User: The target is a Crp/Fnr family transcriptional regulator from *Micromonospora*, and the binder is a nanobody.
Target sequence: MPGAALIELSRNDHIYRAGSPDAHVYVVERGQVKTQMVAASGKRCLLSVHVAGDLFGETALLGLERLESAIALTRTVLRRIPAARAAAVLAAEGSAGALARHLSIRLQHQQKVVADMVTMPSELRLAVCLQDLAERFGRRGPCGTRVDIALTQEDLSEMVGTTRTRVGQFLKRFRELEMVDFTPRSHLTVHEERLSEWISAAAH
Starting nanobody, numbered sequentially along the chain: EVQLVESGGGLVQAGGSLGLSCSASGLNLDLNPNGWYRQAPGKQREFVARINITGYLNYADTVKGRFTISRDNAKNTVYLQMNSLKPEDTAVYYCSSRDFMGNEYWGQGTLVTVSS

This is the structural model for those sequences.
């Protein structure tokens, strides 16, 4: 696509910051991105994770100020597209329905997260979060499903709505129950069937 | 409302091949993880294959190298090509997916019988 630029970011680099004008939309070519908001209290909320093929930053199509920051979780390559150009392509190709579908799916996901925050205790929310990550992003192997998303325990706490200390305690308990496995040197591994059974039992 | 409909099951000799399909309505398979499970008589249902939302293909160790999962997004259909079939592959095969609300959807199942 002419006019689109590839940009490369290191782990923890900002693609854009909340409150700053940014007139681009982004497609992830390689790597992983998180989006987050910071409340007036200073508390952080992790909103989304974006992987290769995902579009984000689309509020620039409406000229809206960014409410969230976008941050690289890994070394990341993005296709950066000026918002005016993206808008022109959408108009020319009649792709407004595809965009509306994309936004509706994201809205449904966020509505589920809100519902879980008001109906579930935080330990159950972490378990459901890990199940979702394993199903969406995991790579199944003989020792379980490896989750390759580079989220820290702090990131998980901001996604689930609890403290990093409690996430650590919950993960230790889940490991003792053989639902997850991890070491300081390895990725999180999820035992999907055991985790699913625990979630089912805990929801009753 | 979500429906998953499997087809393609039947009787096949050991060493043979069989293709299964699963057509979905009410759920976009491109946007949700989907795959295949199987249940042999007297056994618990077990994972066979899945396509995650990034397109990565996951297989159970017992079928890796013999089975291939694929998806046709235009037809909203997921396929399971089964080659080098063994009597141990005899089972009812189920198509499955999970939506954003955490609801699990299962097809009715299709029986695959592998005779020795």
């Amino acid at each position: 696509m002419p006019g689109a630029a590839l940009i490369e970011l290191s782990r923890n680099d900002h693609i854009y910051r909340a409150g700053s004008p940014d007139a681009h939309v982004y497609v992830v070519e390689r790597g992983q991105v998180k989006t987050q908001m910071v409340a007036a209290s200073g508390k952080r909320c992790l909103l989304s994770v974006h992987v290769a093929g995902d579009l984000f930053g689309e509020t620039a199509l409406l000229g809206l100020e960014r409410l969230e920051s976008a941050i690289a979780l890994t070394r990341t390559v993005l296709r950066r597209i000026p918002a005016a150009r993206a808008a022109a392509v959408l108009a020319a190709e009649g792709s407004a329905g595809a965009l509306a579908r994309h936004l509706s799916i994201r809205l449904q996901h966020q509505q589920k997260v809100v519902a879980d925050m008001v109906t579930m205790p935080s330990e159950l929310r972490l378990a459901v979060c890990l199940q979702d990550l394993a199903e969406r992003f995991g790579r199944r192997g003989p020792c379980g499903t490896r989750v390759d998303i580079a989220l820290t325990q702090e990131d998980l706490s901001e996604m689930v709505g609890t403290t990093r200390t409690r996430v650590g305690q919950f993960l230790k308990r889940f490991r003792e129950l053989e639902m997850v496995d991890f070491t300081p040197r390895s990725h999180l591994t999820v035992h999907e069937e055991r985790l699913s059974e625990w979630i089912s039992a805990a929801a009753h | 409302e979500v429906q998953l409909v499997e087809s393609g099951g039947g009787l096949v000799q050991a060493g043979g091949s069989l293709g299964l399909s699963c057509s979905a309505s009410g759920l976009n398979l491109d946007l949700n993880p989907n795959g295949w499970y199987r249940q042999a008589p007297g056994k618990q249902r077990e994972f066979v294959a899945r396509i995650n939302i990034t397109g990565y293909l996951n297989y159970a160790d017992t079928v890796k190298g013999r089975f291939t999962i694929s998806r046709d997004n235009a037809k909203n259909t997921v396929y399971l090509q089964m080659n080098s079939l063994k009597p141990e592959d005899t089972a009812v095969y189920y198509c499955s997916s999970r939506d954003f609300m955490g609801n699990e959807y299962w097809g009715q199942g299709t029986l695959v019988t592998v005779s020795s």
All structures and binding effects discussed here are computed predictions, not measurements. The first round makes p.Asn52Trp/Tyr56Phe/Phe100Tyr, two changes in CDR2 and one in CDR3. How does it fare?

Advisor: It is expected to be a weaker binder, so the starting design stays the best design so far. There, the binder's Asn52 side chain hydrogen-bonds to the target's Arg136 backbone, Tyr56 bonds to and packs against target Arg139, and Phe100 lies on target Gln108. The variant has no reliable modelled pose. Tryptophan lacks asparagine's amide and phenylalanine lacks tyrosine's hydroxyl, so lost hydrogen bonds may contribute, but the three effects can't be separated.

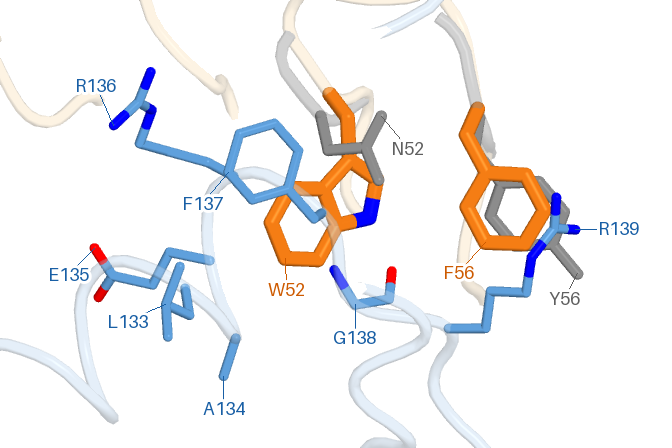
Binder changes p.Asn52Trp/Tyr56Phe near target Glu135, Arg136 and Arg139, with the old side chains gray, the new ones orange and the target's residues blue. Each close-up shows one of several predicted models, with close polar atoms joined by dashes; the text goes by what most predictions agree on, which may be fewer bonds.

User: What about p.Tyr56Thr alone, in CDR2?

Advisor: This change is expected to hurt, and it is not kept. Tyr56 offers both an aromatic face and a hydrogen bond to target Arg139. Threonine keeps a hydroxyl but is much smaller and has no ring, so lost contact area is a likely reason. The model doesn't place the variant securely enough to show what replaces those contacts.

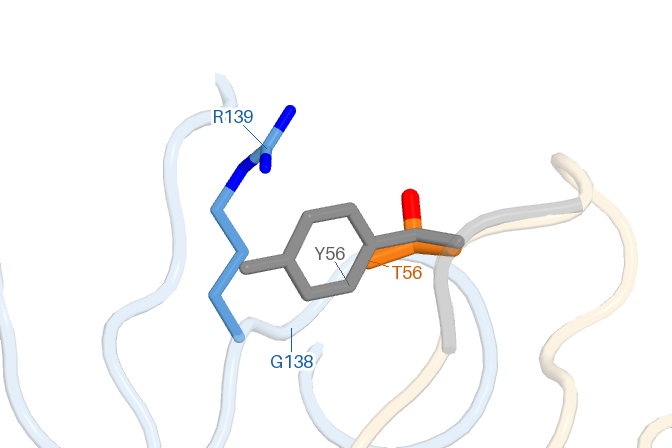
Binder change p.Tyr56Thr beside target Gly138 and Arg139, laid onto the earlier design's pose.

User: Next is p.Asn28Pro/Tyr56Ser/Arg98Ala/Phe100Ile, spread over all three CDRs.

Advisor: The modelled interface deteriorates, and the starting design still leads. Asn28 has only a marginal contact with target Arg101, but Arg98 forms a salt bridge with target Glu135, while Tyr56 and Phe100 touch Arg139 and Gln108. Alanine cannot replace arginine's charge, which may be part of the loss. With four changes together and no dependable pose, none can be singled out.

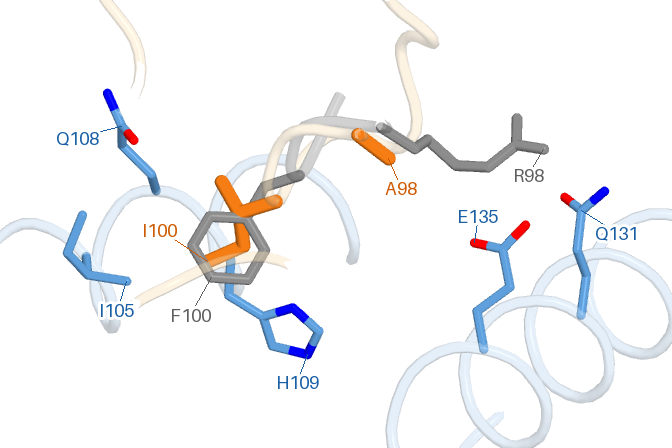
Binder changes p.Arg98Ala/Phe100Ile near target Gln108 and Glu135, laid onto the earlier design's pose.

User: And p.Thr54Trp, a single change in CDR2?

Advisor: It is expected to be a weaker binder and is dropped. In the best design so far, Thr54 is a small residue resting on target Phe137. Tryptophan could in principle stack on that ring, yet the prediction doesn't reward it. Its bulk may not fit here, though without a settled pose that remains a guess.

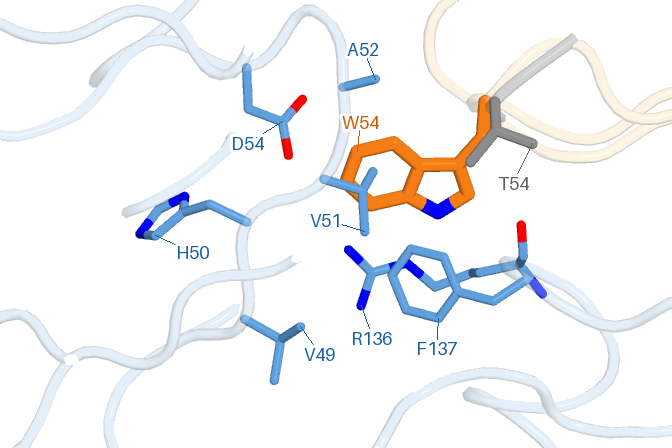
Binder change p.Thr54Trp near target Val51 and Phe137, laid onto the earlier design's pose.

User: Now p.Ile53Arg/Thr54Leu/Asn58Asp in CDR2, with p.Phe100His in CDR3.

Advisor: This combination is expected to help, and all four changes carry forward. Ile53 only touches target Arg136; Arg53 reaches Val51, Arg136 and Phe137 and forms a salt bridge with target Asp54. Leu54 covers Val51, Phe137 and Asp148. Asp58 gives up asparagine's hydrogen bonds to the target backbone for a salt bridge with Arg140, and His100 hydrogen-bonds to Gln108.

The whole pose shifts too: Tyr56 now bonds to target Asp148, while framework Phe47 loses Arg140. The new charge pairs are a plausible reason for the gain, but the credit belongs to the set.

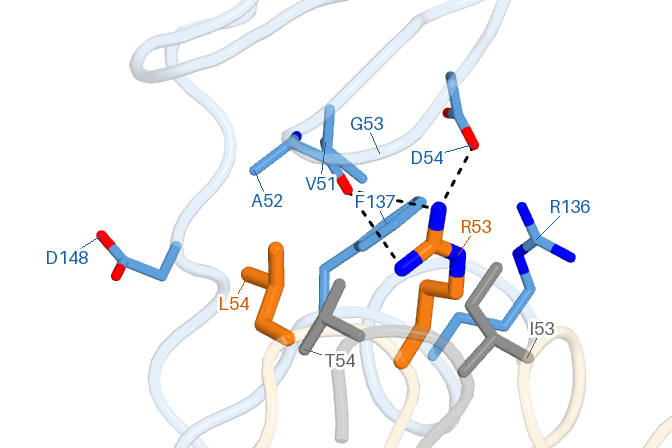
Binder changes p.Ile53Arg/Thr54Leu near target Val51, Asp54, Phe137 and Asp148.

User: From that design, what does p.Arg53Glu/Leu54Met/Tyr56Leu/Arg98Pro do?

Advisor: It is expected to be a much weaker binder, so the previous round's design remains the best. Arg53 pairs with target Asp54 and Arg98 with target Glu135. Glutamate at 53 would set negative against negative, and proline at 98 removes a positive charge. That electrostatic loss is a reasonable suspect, but Leu54 and Tyr56 change as well, and the variant's own contacts can't be modelled with confidence.

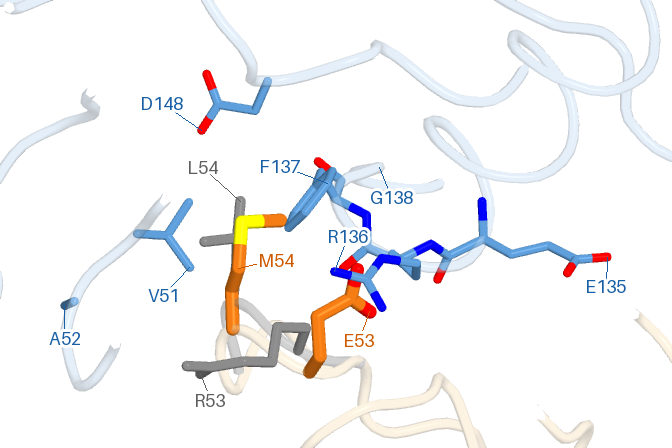
Binder changes p.Arg53Glu/Leu54Met near target Val51, Arg136 and Phe137, laid onto the earlier design's pose.

User: And p.Arg50Tyr/Asp58Ser in CDR2, together with p.Arg98Leu in CDR3?

Advisor: The modelled interface deteriorates badly, and nothing is kept. All three original residues form salt bridges: Arg50 with target Glu192, Asp58 with Arg140 and Arg98 with Glu135. Arg50 also sits near the like-charged Arg140, so its position isn't ideal. Still, every replacement is uncharged, and losing three charge pairs at once probably costs a lot. The round doesn't show which matters most, and the new pose is uncertain.

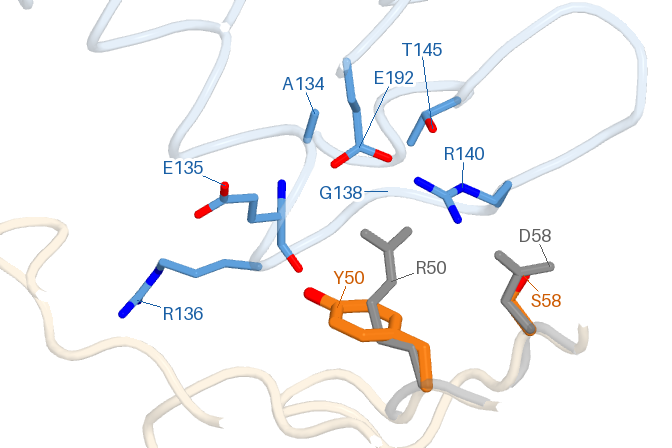
Binder changes p.Arg50Tyr/Asp58Ser near target Arg140 and Glu192, laid onto the earlier design's pose.

User: What about p.Pro33Val, a single change in CDR1?

Advisor: It is expected to be a stronger binder and becomes the best design so far. Pro33 touches only target Glu135, whereas Val33 touches both Glu135 and Arg136. Nearby, His100 moves from Gln108 to Arg136, and Met101 gains contact with His109. Arg53 also ends up close to the like-charged Arg136, an apparent drawback. The broader nonpolar contact from valine may explain the gain.

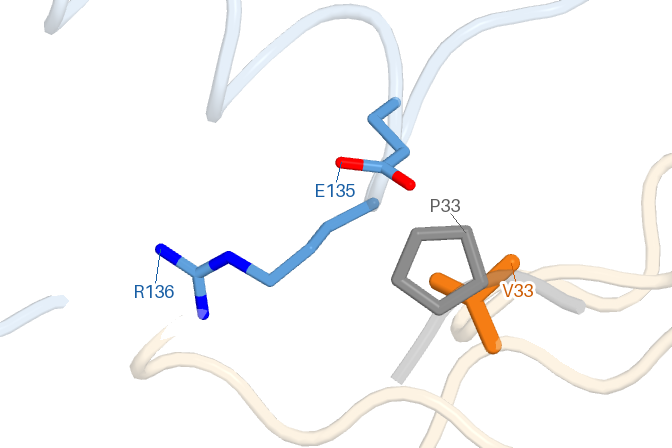
Binder change p.Pro33Val beside target Glu135 and Arg136.

User: On top of that, p.Gly26Pro/Tyr56His/Met101Ser?

Advisor: These changes are expected to hurt, and the Val33 design stays in front. This variant does have a usable pose. Position 26 keeps its backbone hydrogen bond to target Arg101. His56 bonds to both Arg139 and Asp148, but no longer packs against Asp148. Ser101 loses methionine's contacts with His109 and Lys112, while its side chain bonds to the backbone of Ile105 and His109. Elsewhere, Asp58 loses its salt bridge with Arg140, which may outweigh the new hydrogen bonds.

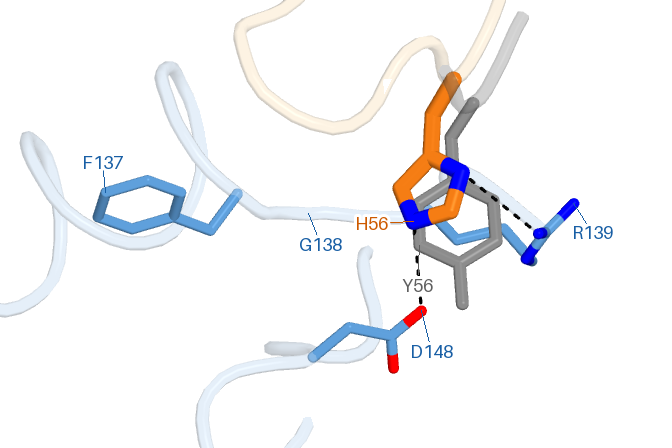
Binder change p.Tyr56His near target Gly138, Arg139 and Asp148.

User: How does p.Tyr56His do alone?

Advisor: Much worse: it is expected to be a far weaker binder, and Tyr56 stays. Tyrosine packs on target Gly138, Arg139 and Asp148 and hydrogen-bonds to Asp148. Histidine is a smaller aromatic, so reduced contact may matter. Yet the previous round's model lets it bond to two target residues, and this time the pose is unclear, so the contacts don't fully explain the size of the drop.

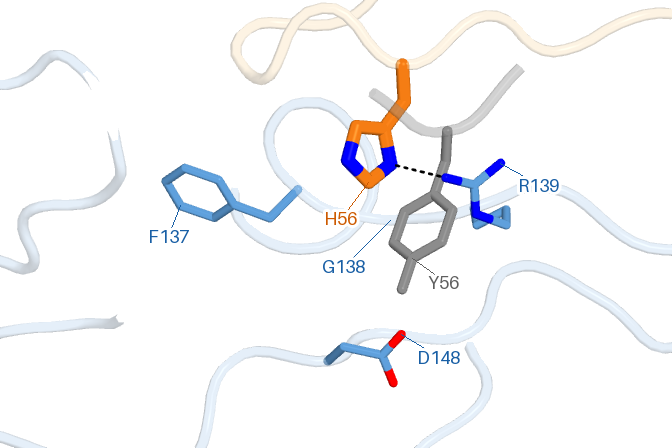
Binder change p.Tyr56His, made alone, near target Gly138, Arg139 and Asp148.

User: Then p.Leu54Ala/Tyr56Asn/Met101Asn?

Advisor: The modelled interface deteriorates sharply, and the best design so far is unchanged. Leu54 covers target Val51, Phe137 and Asp148; Tyr56 contacts Gly138, Arg139 and Asp148; Met101 lies on Gln108, His109 and Lys112. All three replacements are smaller, so lost packing is a fair inference. The variant's pose is too uncertain to confirm it or to divide the blame.

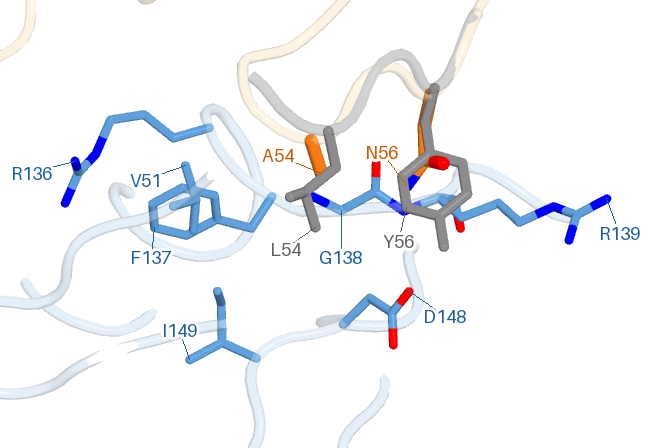
Binder changes p.Leu54Ala/Tyr56Asn near target Val51, Phe137 and Asp148, laid onto the earlier design's pose.

User: And p.Arg50Gly/Tyr56Phe/Arg98Asn/His100Phe?

Advisor: It is expected to be a much weaker binder, and none of it is retained. Arg50 and Arg98 lose the positive charges that pair with target Glu192 and Glu135, a likely part of the problem. Phe56 keeps the ring but not the hydroxyl that bonds to Asp148, and His100 gives up its place on His109 and Arg136. No firm pose emerges, and the effects stay entangled.

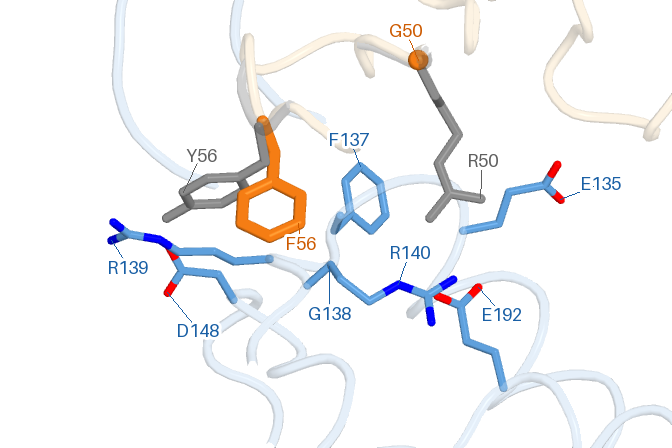
Binder changes p.Arg50Gly/Tyr56Phe near target Arg139, Asp148 and Glu192, laid onto the earlier design's pose.

User: What if p.Tyr56Gly is the only change?

Advisor: This is expected to hurt severely, so tyrosine remains. Glycine has no side chain to replace the ring on target Gly138, Arg139 and Asp148, or the hydrogen bond to Asp148. Because this change stands alone, the predicted loss belongs to position 56, even though the variant's pose is unresolved.

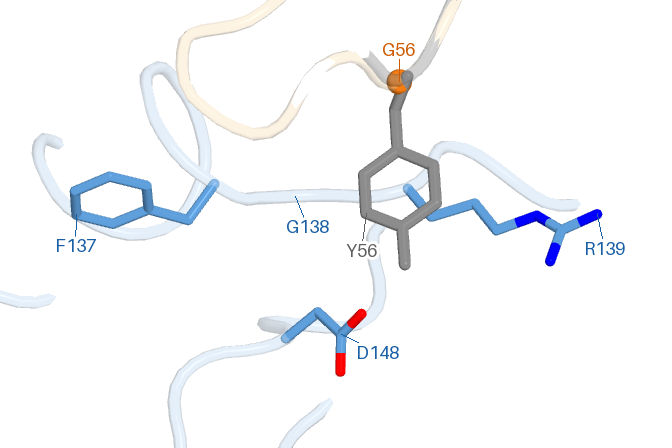
Binder change p.Tyr56Gly near target Gly138, Arg139 and Asp148, laid onto the earlier design's pose.

User: Next, p.Leu27Asp/Leu57Thr/Met101Ser, one change in each CDR.

Advisor: The modelled interface improves greatly, and all three changes carry forward. Leu27 has no lasting target contact, whereas Asp27 forms a salt bridge with target Arg101. Ser101 trades methionine's contacts with His109 and Lys112 for side-chain hydrogen bonds to Gln108 and to the backbone of Ile105 and His109. Position 57 touches nothing steadily before or after. Asp99 also gains contact with Ile105. The new charge pair and hydrogen bonds plausibly drive the gain, but their shares are unknown.

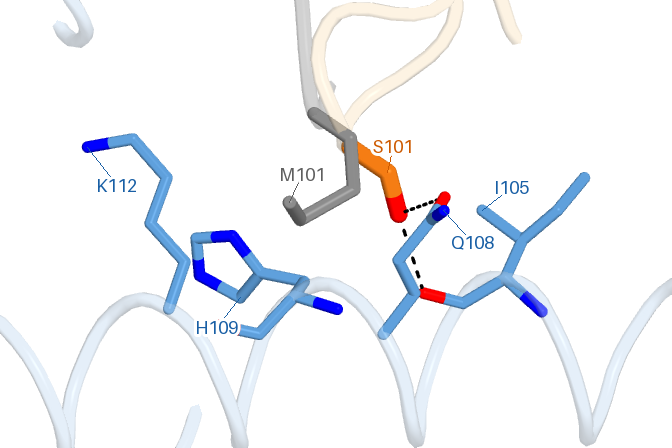
Binder change p.Met101Ser near target Ile105, Gln108, His109 and Lys112.

User: And p.His100Trp in CDR3?

Advisor: It is expected to bind about as well as before, so the best design so far keeps His100. Histidine packs on and hydrogen-bonds to target His109 and Arg136. Tryptophan loses those bonds but spreads over Ser48, Arg106, His109 and Arg136. Wider contact may roughly offset the lost polar interactions.

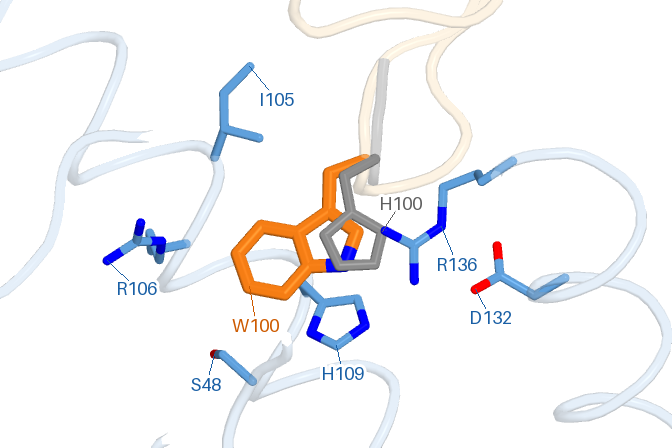
Binder change p.His100Trp near target Ser48, Arg106, His109 and Arg136.

User: What about p.Asp27Glu/Val33Gln/Asn52His/Tyr105Gln?

Advisor: It is expected to be a far weaker binder, and the design stands as it was. Asp27 pairs with target Arg101, Val33 touches Glu135 and Arg136, Asn52 bonds to the backbone of Glu135, Arg136 and Gly138, and Tyr105 bonds to Arg101. Glutamate preserves the charge at 27, so disruption at the other positions may matter more. That is tentative, as the model offers no clear replacement contacts.

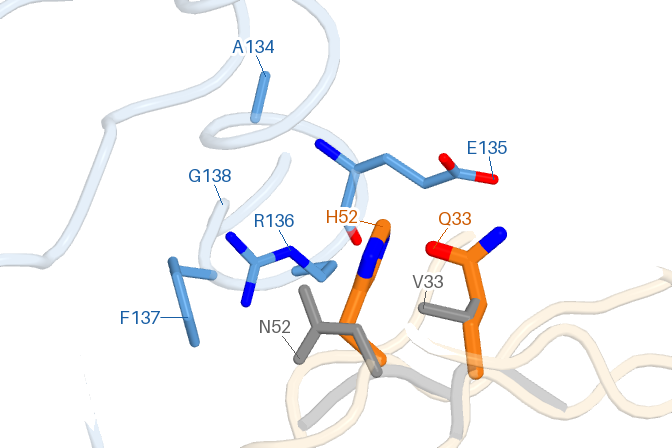
Binder changes p.Val33Gln/Asn52His near target Glu135, Arg136 and Gly138, laid onto the earlier design's pose.

User: And p.Gly26Arg/Tyr56Asn/Ser101Lys?

Advisor: The predicted interface suffers heavily, and these changes are rejected. Gly26 bonds through its backbone to target Arg101, Tyr56 holds its place by Arg139 and Asp148, and Ser101 bonds around Ile105, Gln108 and His109. Arginine at 26 would bring positive charge towards Arg101, a possible source of repulsion. The pose is unreliable, and the three contributions can't be told apart.

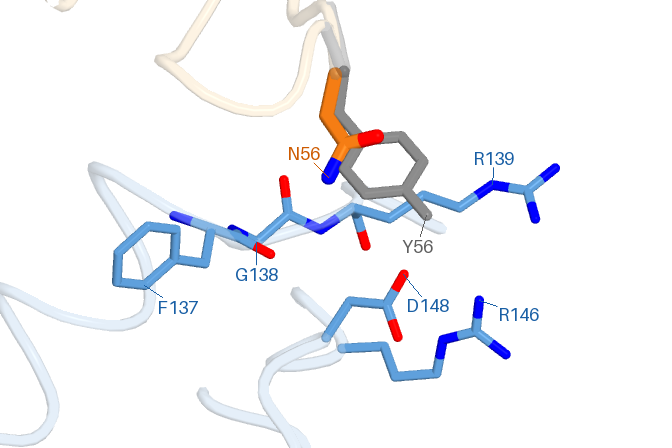
Binder change p.Tyr56Asn near target Arg139, Arg146 and Asp148, laid onto the earlier design's pose.

User: Which design is best overall?

Advisor: The one that gains Asp27, Thr57 and Ser101. Relative to the start it carries p.Leu27Asp/Pro33Val/Ile53Arg/Thr54Leu/Leu57Thr/Asn58Asp/Phe100His/Met101Ser. It is predicted to bind far better than the starting design, though its modelled interface earns only moderate confidence.
Final nanobody sequence: EVQLVESGGGLVQAGGSLGLSCSASGDNLDLNVNGWYRQAPGKQREFVARINRLGYTDYADTVKGRFTISRDNAKNTVYLQMNSLKPEDTAVYYCSSRDHSGNEYWGQGTLVTVSS

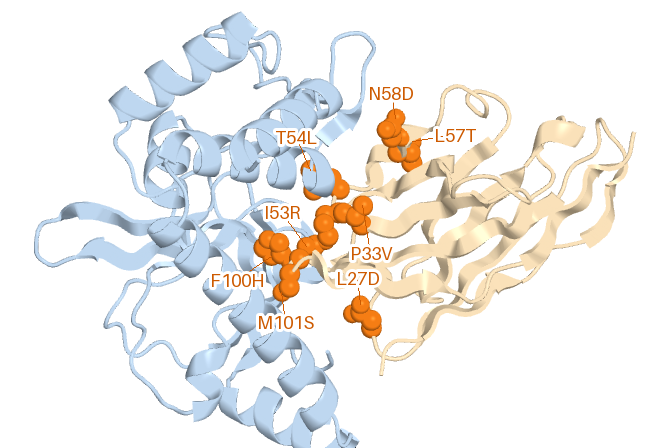
The whole final complex, with the target pale blue, the binder pale orange and the side chains that differ from the start shown as orange spheres.

User: So what does this target want from a binder?

Advisor: The predictions favor matching its charges while keeping a few well-fitted contacts. The clearest lesson is Tyr56: threonine, histidine and glycine each look worse when tried alone, so keep the tyrosine, which combines a ring with a hydrogen bond.

Positive side chains suit positions 50, 53 and 98, facing target Glu192, Asp54 and Glu135. Negative ones suit 27 and 58, facing Arg101 and Arg140. Avoid neutralizing or reversing these charges, although the evidence comes only from combined changes.

At 33, a modest nonpolar residue works: valine alone beats proline. At 54, leucine belongs to a successful set, while tryptophan alone does poorly in the starting design. Asn52 is best left in place for its bonds to the target backbone, as both replacements sit in losing sets.

Position 100 is more tolerant, with histidine and tryptophan predicted to be nearly equal. At 101, a small polar serine appears in the strongest set but also in a losing one, so its value is promising rather than proven.